Side-chain changes in a nanobody designed against an Actinomycetota DNA methyltransferase

The target was a DNA methyltransferase from Actinomycetota, possibly a single domain of the enzyme. The site combined helical surface with loops from the beginning, middle and end of the chain. All structures were computer predictions, and all outcomes were calculated from their interfaces rather than measured.

Target sequence: MRDPSVRDERVLAVVSLVPPGNLVSYGDIAELLGECGFSCTARQVARALSEFGSSVPWWRVVQSGGTLAEQVLARARESLAAEGVVTDGRRVDLKGRRWHPDLDEVRAALAGSGLL

Starting nanobody sequence: EVQLVESGGGLVQPGGSLRLSCAASGFLFLIYYMSWVRQAPGKGLEWVAVINHDGSETDYVDSVKGRFTISRDNAKKSLYLQMNSLRAEDTAVYYCARGSVKMSRDLSDIKVRGQGTLVTVSS

Residues were numbered sequentially along each chain, not by an antibody scheme. The starting binder engaged mainly through its CDR1 loop, with further contacts from His53 in CDR2, Val101 in CDR3 and Lys77 in the framework. Each step applied one or more changes to the running best, initially this design.

Step 1. With p.Gly26Leu and p.Tyr32Phe in CDR1, the design was predicted to bind worse. Binder Tyr32 had rested against target Pro4 and Glu9 and hydrogen-bonded to the latter; Phe32, lacking the hydroxyl, lay against target Ser113 instead, as did the new Leu26. The pose shifted, and binder Leu28 also lost its hold on Glu9. The missing hydroxyl was a plausible cause, although this step did not separate the changes. Neither was kept.

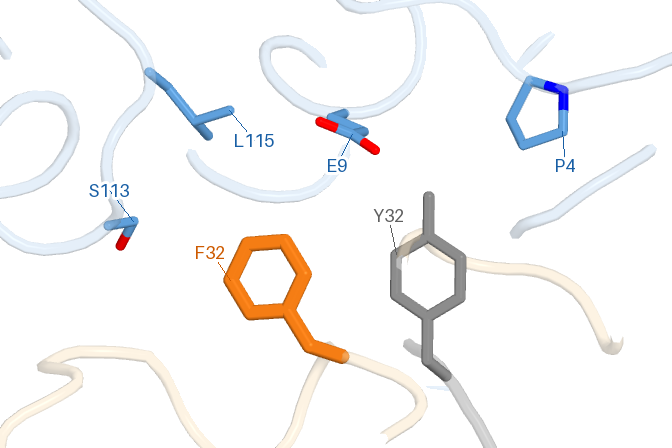
Binder change p.Tyr32Phe, with the old side chain in gray, the new one in orange, and target Pro4, Glu9, Ser113 and Leu115 in blue. Each close-up shows one of several predicted models, with close polar atoms joined by dashes; some don't hold up in repeat predictions, and the text doesn't count them.

Step 2. The CDR1 pair p.Gly26Phe and p.Phe27Asn was predicted to bind far worse and was discarded. The backbone-to-backbone hydrogen bond of binder residue 27 moved from target Ser113 to Gly112, while the new Phe26 only grazed that region. The binder shifted and gained other contacts with Ser113, but its Leu28 lost target Glu9 and Leu12. Added contacts near the target's C-terminus apparently could not replace those on the helix.

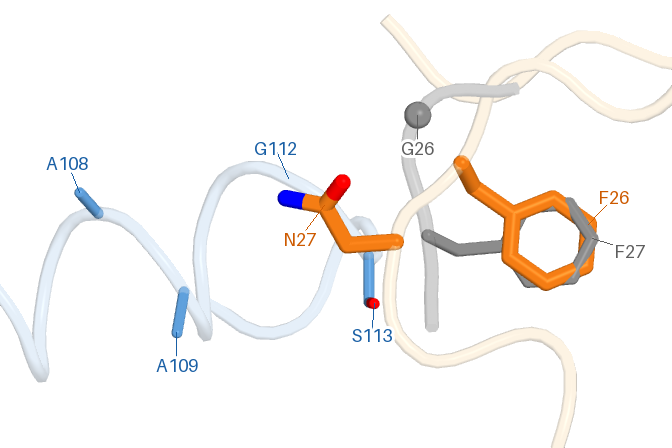
Changes p.Phe27Asn and p.Gly26Phe near target Ala108, Ala109, Gly112 and Ser113, with the old binder superimposed on the new pose.

Step 3. Combining p.Leu28Val and p.Leu30Asn in CDR1 with p.Val101Phe in CDR3 made predicted binding much worse. Binder Leu28 had lain against target Glu9, Leu12 and Ala13; Val28 kept only Ala13 of these and met Ser113 and Leu115. Binder Asn30 lost the leucine's contact with target Ser55. Although Phe101 reached target Leu12 and formed a backbone hydrogen bond with Ser54, the CDR1 losses probably outweighed these gains. The set was dropped.

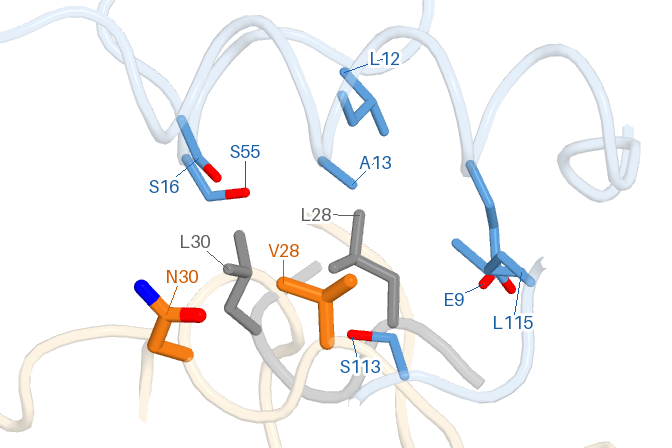
Changes p.Leu28Val and p.Leu30Asn, with target residues including Glu9, Leu12, Ala13 and Ser55.

Step 4. The single CDR3 change p.Val101Lys was predicted to bind worse. Valine had contacted target Met1, Pro4 and Phe52, whereas lysine retained only Met1, suggesting that a charged side chain suited this nonpolar patch poorly. Binder Tyr32 also lost target Pro4, and binder Lys77 lost its hydrogen bond to the backbone of target Gly112. The starting design remained the running best.

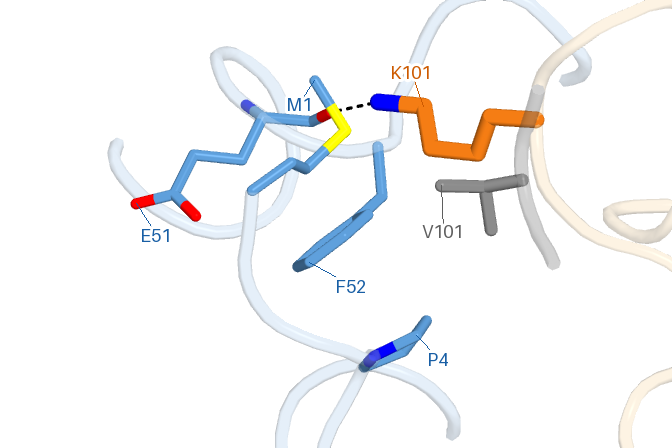
Change p.Val101Lys beside target Met1, Pro4, Glu51 and Phe52.

Step 5. A design carrying p.Ser100Gly and p.Ile110Tyr in CDR3 was predicted to bind better and became the running best. Neither position had a consistent target contact before or after, and binder Val101 lost its contact with target Met1. The contacts therefore did not explain the gain. An effect on the shape of the loop was possible, but could not be assigned to either change.

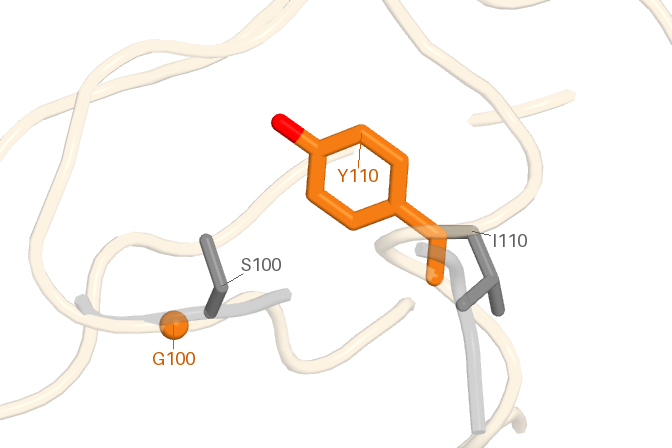
Changes p.Ser100Gly and p.Ile110Tyr, with no target residue near enough to be drawn.

Step 6. After p.Gly26Pro in CDR1, predicted binding was worse, so glycine stayed. Like glycine, proline only brushed target Ser113 and Gly114. Despite some added packing elsewhere, two nearby backbone hydrogen bonds disappeared: binder Phe27 to target Ser113, and binder Leu28 to target Glu9. The latter had also been lost in both earlier steps that replaced Gly26, suggesting that glycine allowed a backbone shape that positioned the following residues.

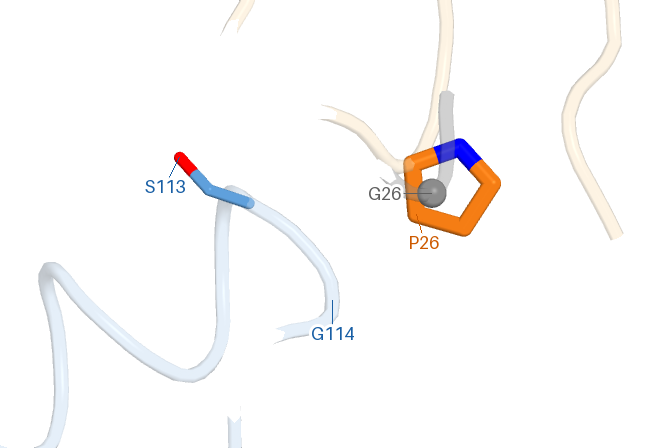
Change p.Gly26Pro next to target Ser113 and Gly114.

Step 7. On its own, p.Leu28Val was predicted to bind far worse and was not retained. Valine preserved the backbone hydrogen bond and packing with target Glu9, but exchanged target Leu12 and Ala13 for Leu115. Being shorter and branched closer to the backbone, it probably could not cover the nonpolar helix surface as leucine had. This change may also have accounted for much of the loss in step 3.

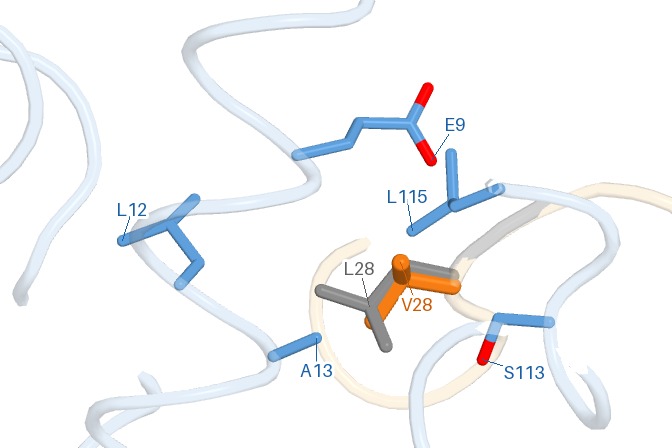
Change p.Leu28Val among target Glu9, Leu12, Ala13, Ser113 and Leu115.

Step 8. The CDR1 change p.Ile31Gln gave much worse predicted binding and was rejected. Isoleucine had sat against target Pro4 and Leu12. With glutamine, the binder could not be placed reliably, so no new contacts could be described. A polar amide was presumably a poor partner for those two hydrocarbon side chains.

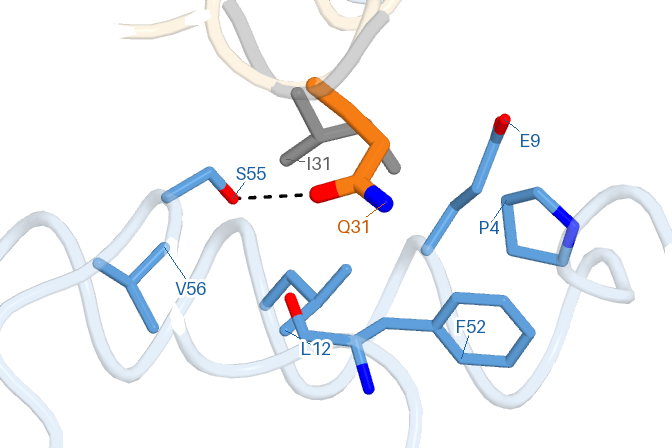
Change p.Ile31Gln, with target residues including Pro4, Glu9, Leu12 and Phe52.

Step 9. With p.His53Pro in CDR2, the nanobody was predicted to bind better, and the change was carried forward. Histidine and proline both lay against target Ser55, so the contacts offered no explanation. Proline restricts backbone motion and may have steadied the loop in a suitable shape.

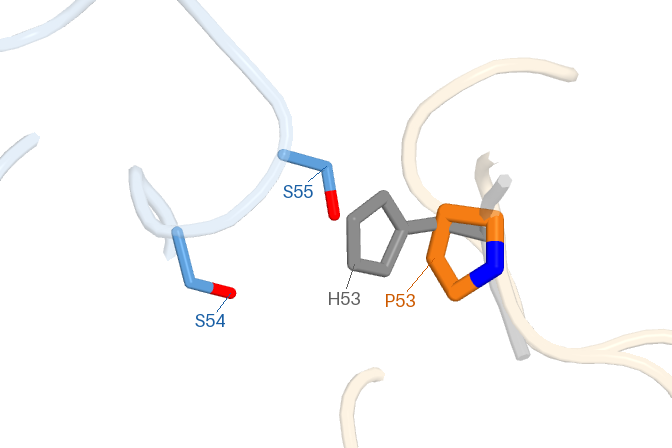
Change p.His53Pro beside target Ser54 and Ser55.

Step 10. The p.Ile31Leu variant was predicted to bind worse than the running best. Leucine kept the contacts with target Pro4 and Leu12 and added Glu9, but the neighbouring binder Tyr32 lost Pro4. Because the two isomers differ in branching rather than size, shape appeared to matter here as well as hydrophobicity. Isoleucine was retained.

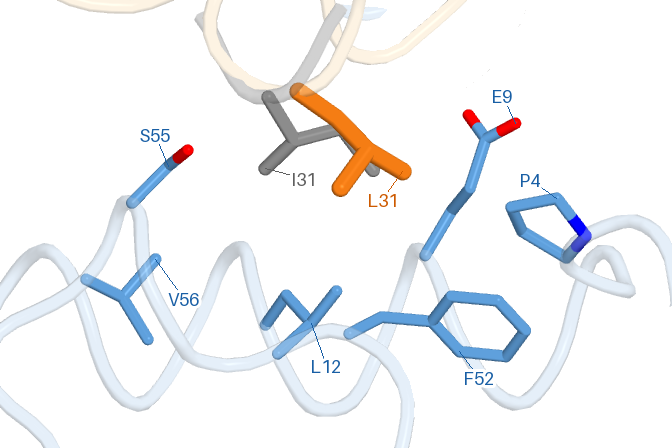
Change p.Ile31Leu, with target residues including Pro4, Glu9, Leu12 and Ser55.

Step 11. Introducing p.Leu28Tyr left predicted binding far worse, and leucine stayed. Tyrosine maintained the contacts with target Glu9, Leu12 and Ala13, including the backbone hydrogen bond, and added a hydrogen bond to target Ser16. These contacts did not account for the decline. The larger ring may have fitted poorly, which, together with the valine result, suggested a narrow tolerance for shape.

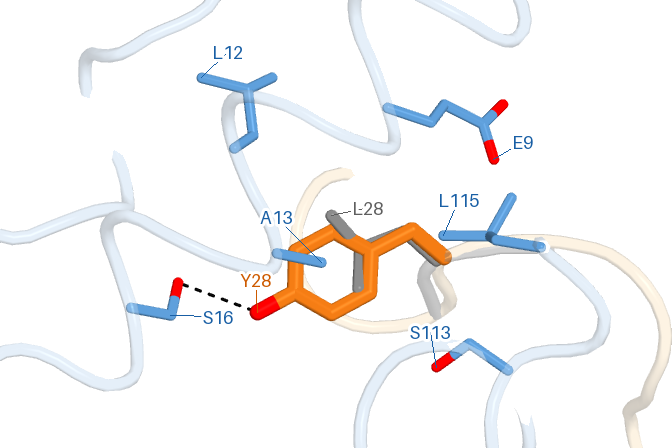
Change p.Leu28Tyr, with target residues including Glu9, Leu12, Ala13 and Ser16.

Step 12. Together, p.Leu30Phe and p.Tyr33Ala in CDR1 and p.Val101Ile in CDR3 were predicted to bind better, and all three entered the running best. Binder Leu30 had by then only skimmed target Ser16, Ser55 and Val56, whereas Phe30 settled against them. Binder Ile101 kept target Phe52 and regained Met1. Position 33 had no consistent contact in either form. The larger nonpolar side chains at 30 and 101 plausibly filled the interface more fully, but no change was tested alone.

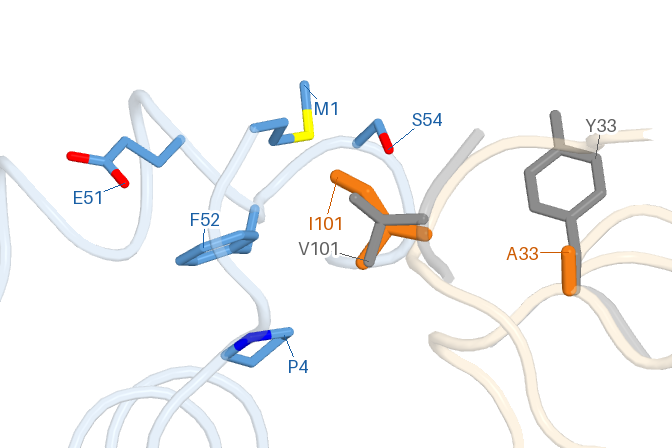
Changes p.Val101Ile and p.Tyr33Ala, with target Met1, Pro4, Glu51, Phe52 and Ser54.

Step 13. The reversion p.Pro53His, joined by p.Ile101Pro and p.Met103Leu in CDR3, was predicted to bind much worse. Binder His53 met target Ser55 more fully than proline by then did, Pro101 added target Pro4 to Met1 and Phe52, and position 103 still had no lasting contact. Nothing in these contacts explained the loss. Undoing step 9 and constraining CDR3 with a proline may each have contributed. None of the changes was kept.

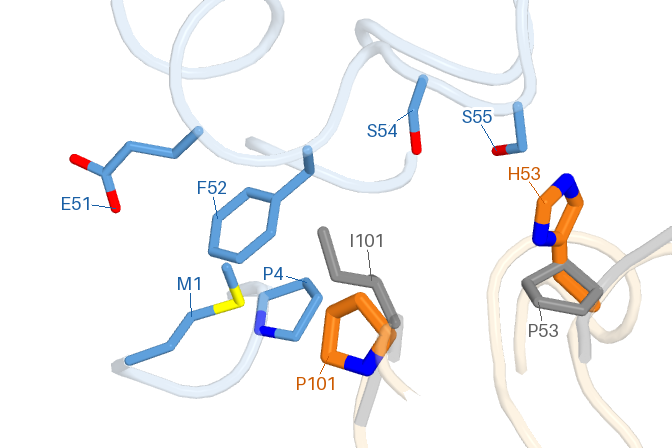
Changes p.Ile101Pro and p.Pro53His, with target residues including Met1, Pro4, Phe52 and Ser55.

Step 14. For p.Phe30His with p.Tyr32Arg, predicted binding was far worse, and the running best stood. Binder His30 hydrogen-bonded to target Ser16 but gave up the phenylalanine's packing against Ser16, Ser55 and Val56. Binder Arg32 formed salt bridges with target Asp3 and Glu9 and still met Pro4, which binder Ile31 lost. The new polar interactions apparently did not repay the lost packing, perhaps because such groups must shed water to pair. Either change could have been responsible.

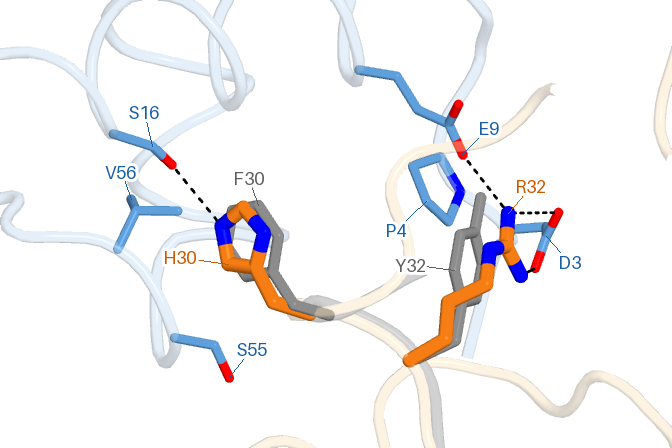
Changes p.Tyr32Arg and p.Phe30His, with target Asp3, Pro4, Glu9, Ser16, Ser55 and Val56.

Step 15. Made alone, p.Tyr32Phe was predicted to bind far worse and was discarded. Tyrosine had contacted target Pro4 and Glu9, but no dependable arrangement of the complex emerged with phenylalanine. Since only the hydroxyl was removed, the result supported the inference from step 1 that its hydrogen bond to Glu9 helped anchor CDR1.

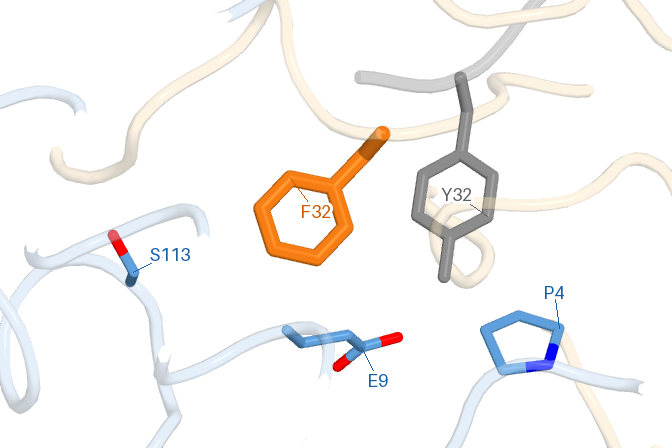
Change p.Tyr32Phe near target Pro4, Glu9 and Ser113.

Step 16. The combination of p.Leu28Ile in CDR1 and p.Pro53Leu in CDR2 was predicted to bind much worse and was not adopted. Binder Leu28 had covered target Glu9, Leu12 and Ala13, and Pro53 had lightly met target Ser55. The new pose was too uncertain to interpret. The outcome agreed with the earlier sensitivity of position 28, although removing the proline could also have mattered.

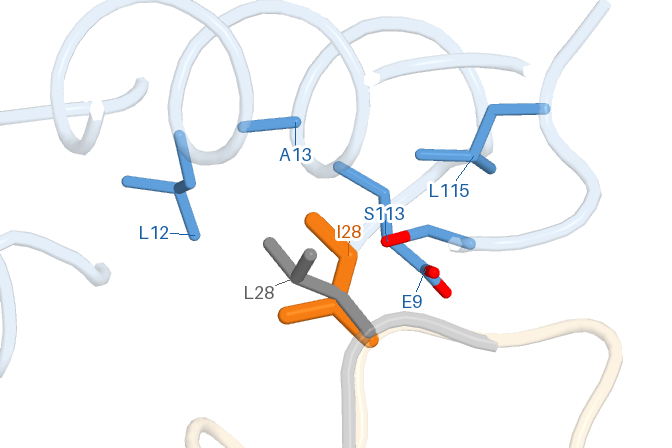
Change p.Leu28Ile among target Glu9, Leu12, Ala13, Ser113 and Leu115.

The best design overall came from step 12 and carried p.Leu30Phe, p.Tyr33Ala, p.His53Pro, p.Ser100Gly, p.Val101Ile and p.Ile110Tyr. It was predicted to bind far better than the starting nanobody, and its interface was modelled with confidence.

Final sequence: EVQLVESGGGLVQPGGSLRLSCAASGFLFFIYAMSWVRQAPGKGLEWVAVINPDGSETDYVDSVKGRFTISRDNAKKSLYLQMNSLRAEDTAVYYCARGGIKMSRDLSDYKVRGQGTLVTVSS

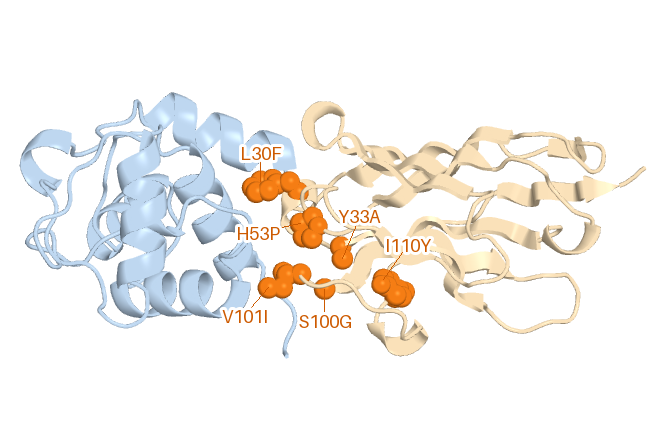
The whole final complex, with the target in pale blue, the binder in pale orange and the side chains that differ from the start as orange spheres.

The predictions favored a binder whose CDR1 covered the target helix bearing Glu9, Leu12 and Ala13, with hydrogen bonds to Glu9 from the Leu28 backbone and the Tyr32 side chain. They preferred leucine at binder position 28, isoleucine at 31 and tyrosine at 32, with glycine at 26 apparently setting up the loop. Around this core they favored nonpolar side chains: Phe30 against target Ser16, Ser55 and Val56, and Ile101 against target Met1 and Phe52, although these arrived together with Ala33. Binder Phe27 and Lys77 held the target backbone at Ser113 and Gly112, respectively, and binder Lys102 also met target Met1. Binder Pro53 and the Gly100 and Tyr110 pair helped for reasons the contacts did not reveal. The predictions disfavored replacing Gly26, removing the Tyr32 hydroxyl, making even conservative changes at 28 or 31, and designs that traded nonpolar packing at 30, 31 or 101 for polar or charged groups.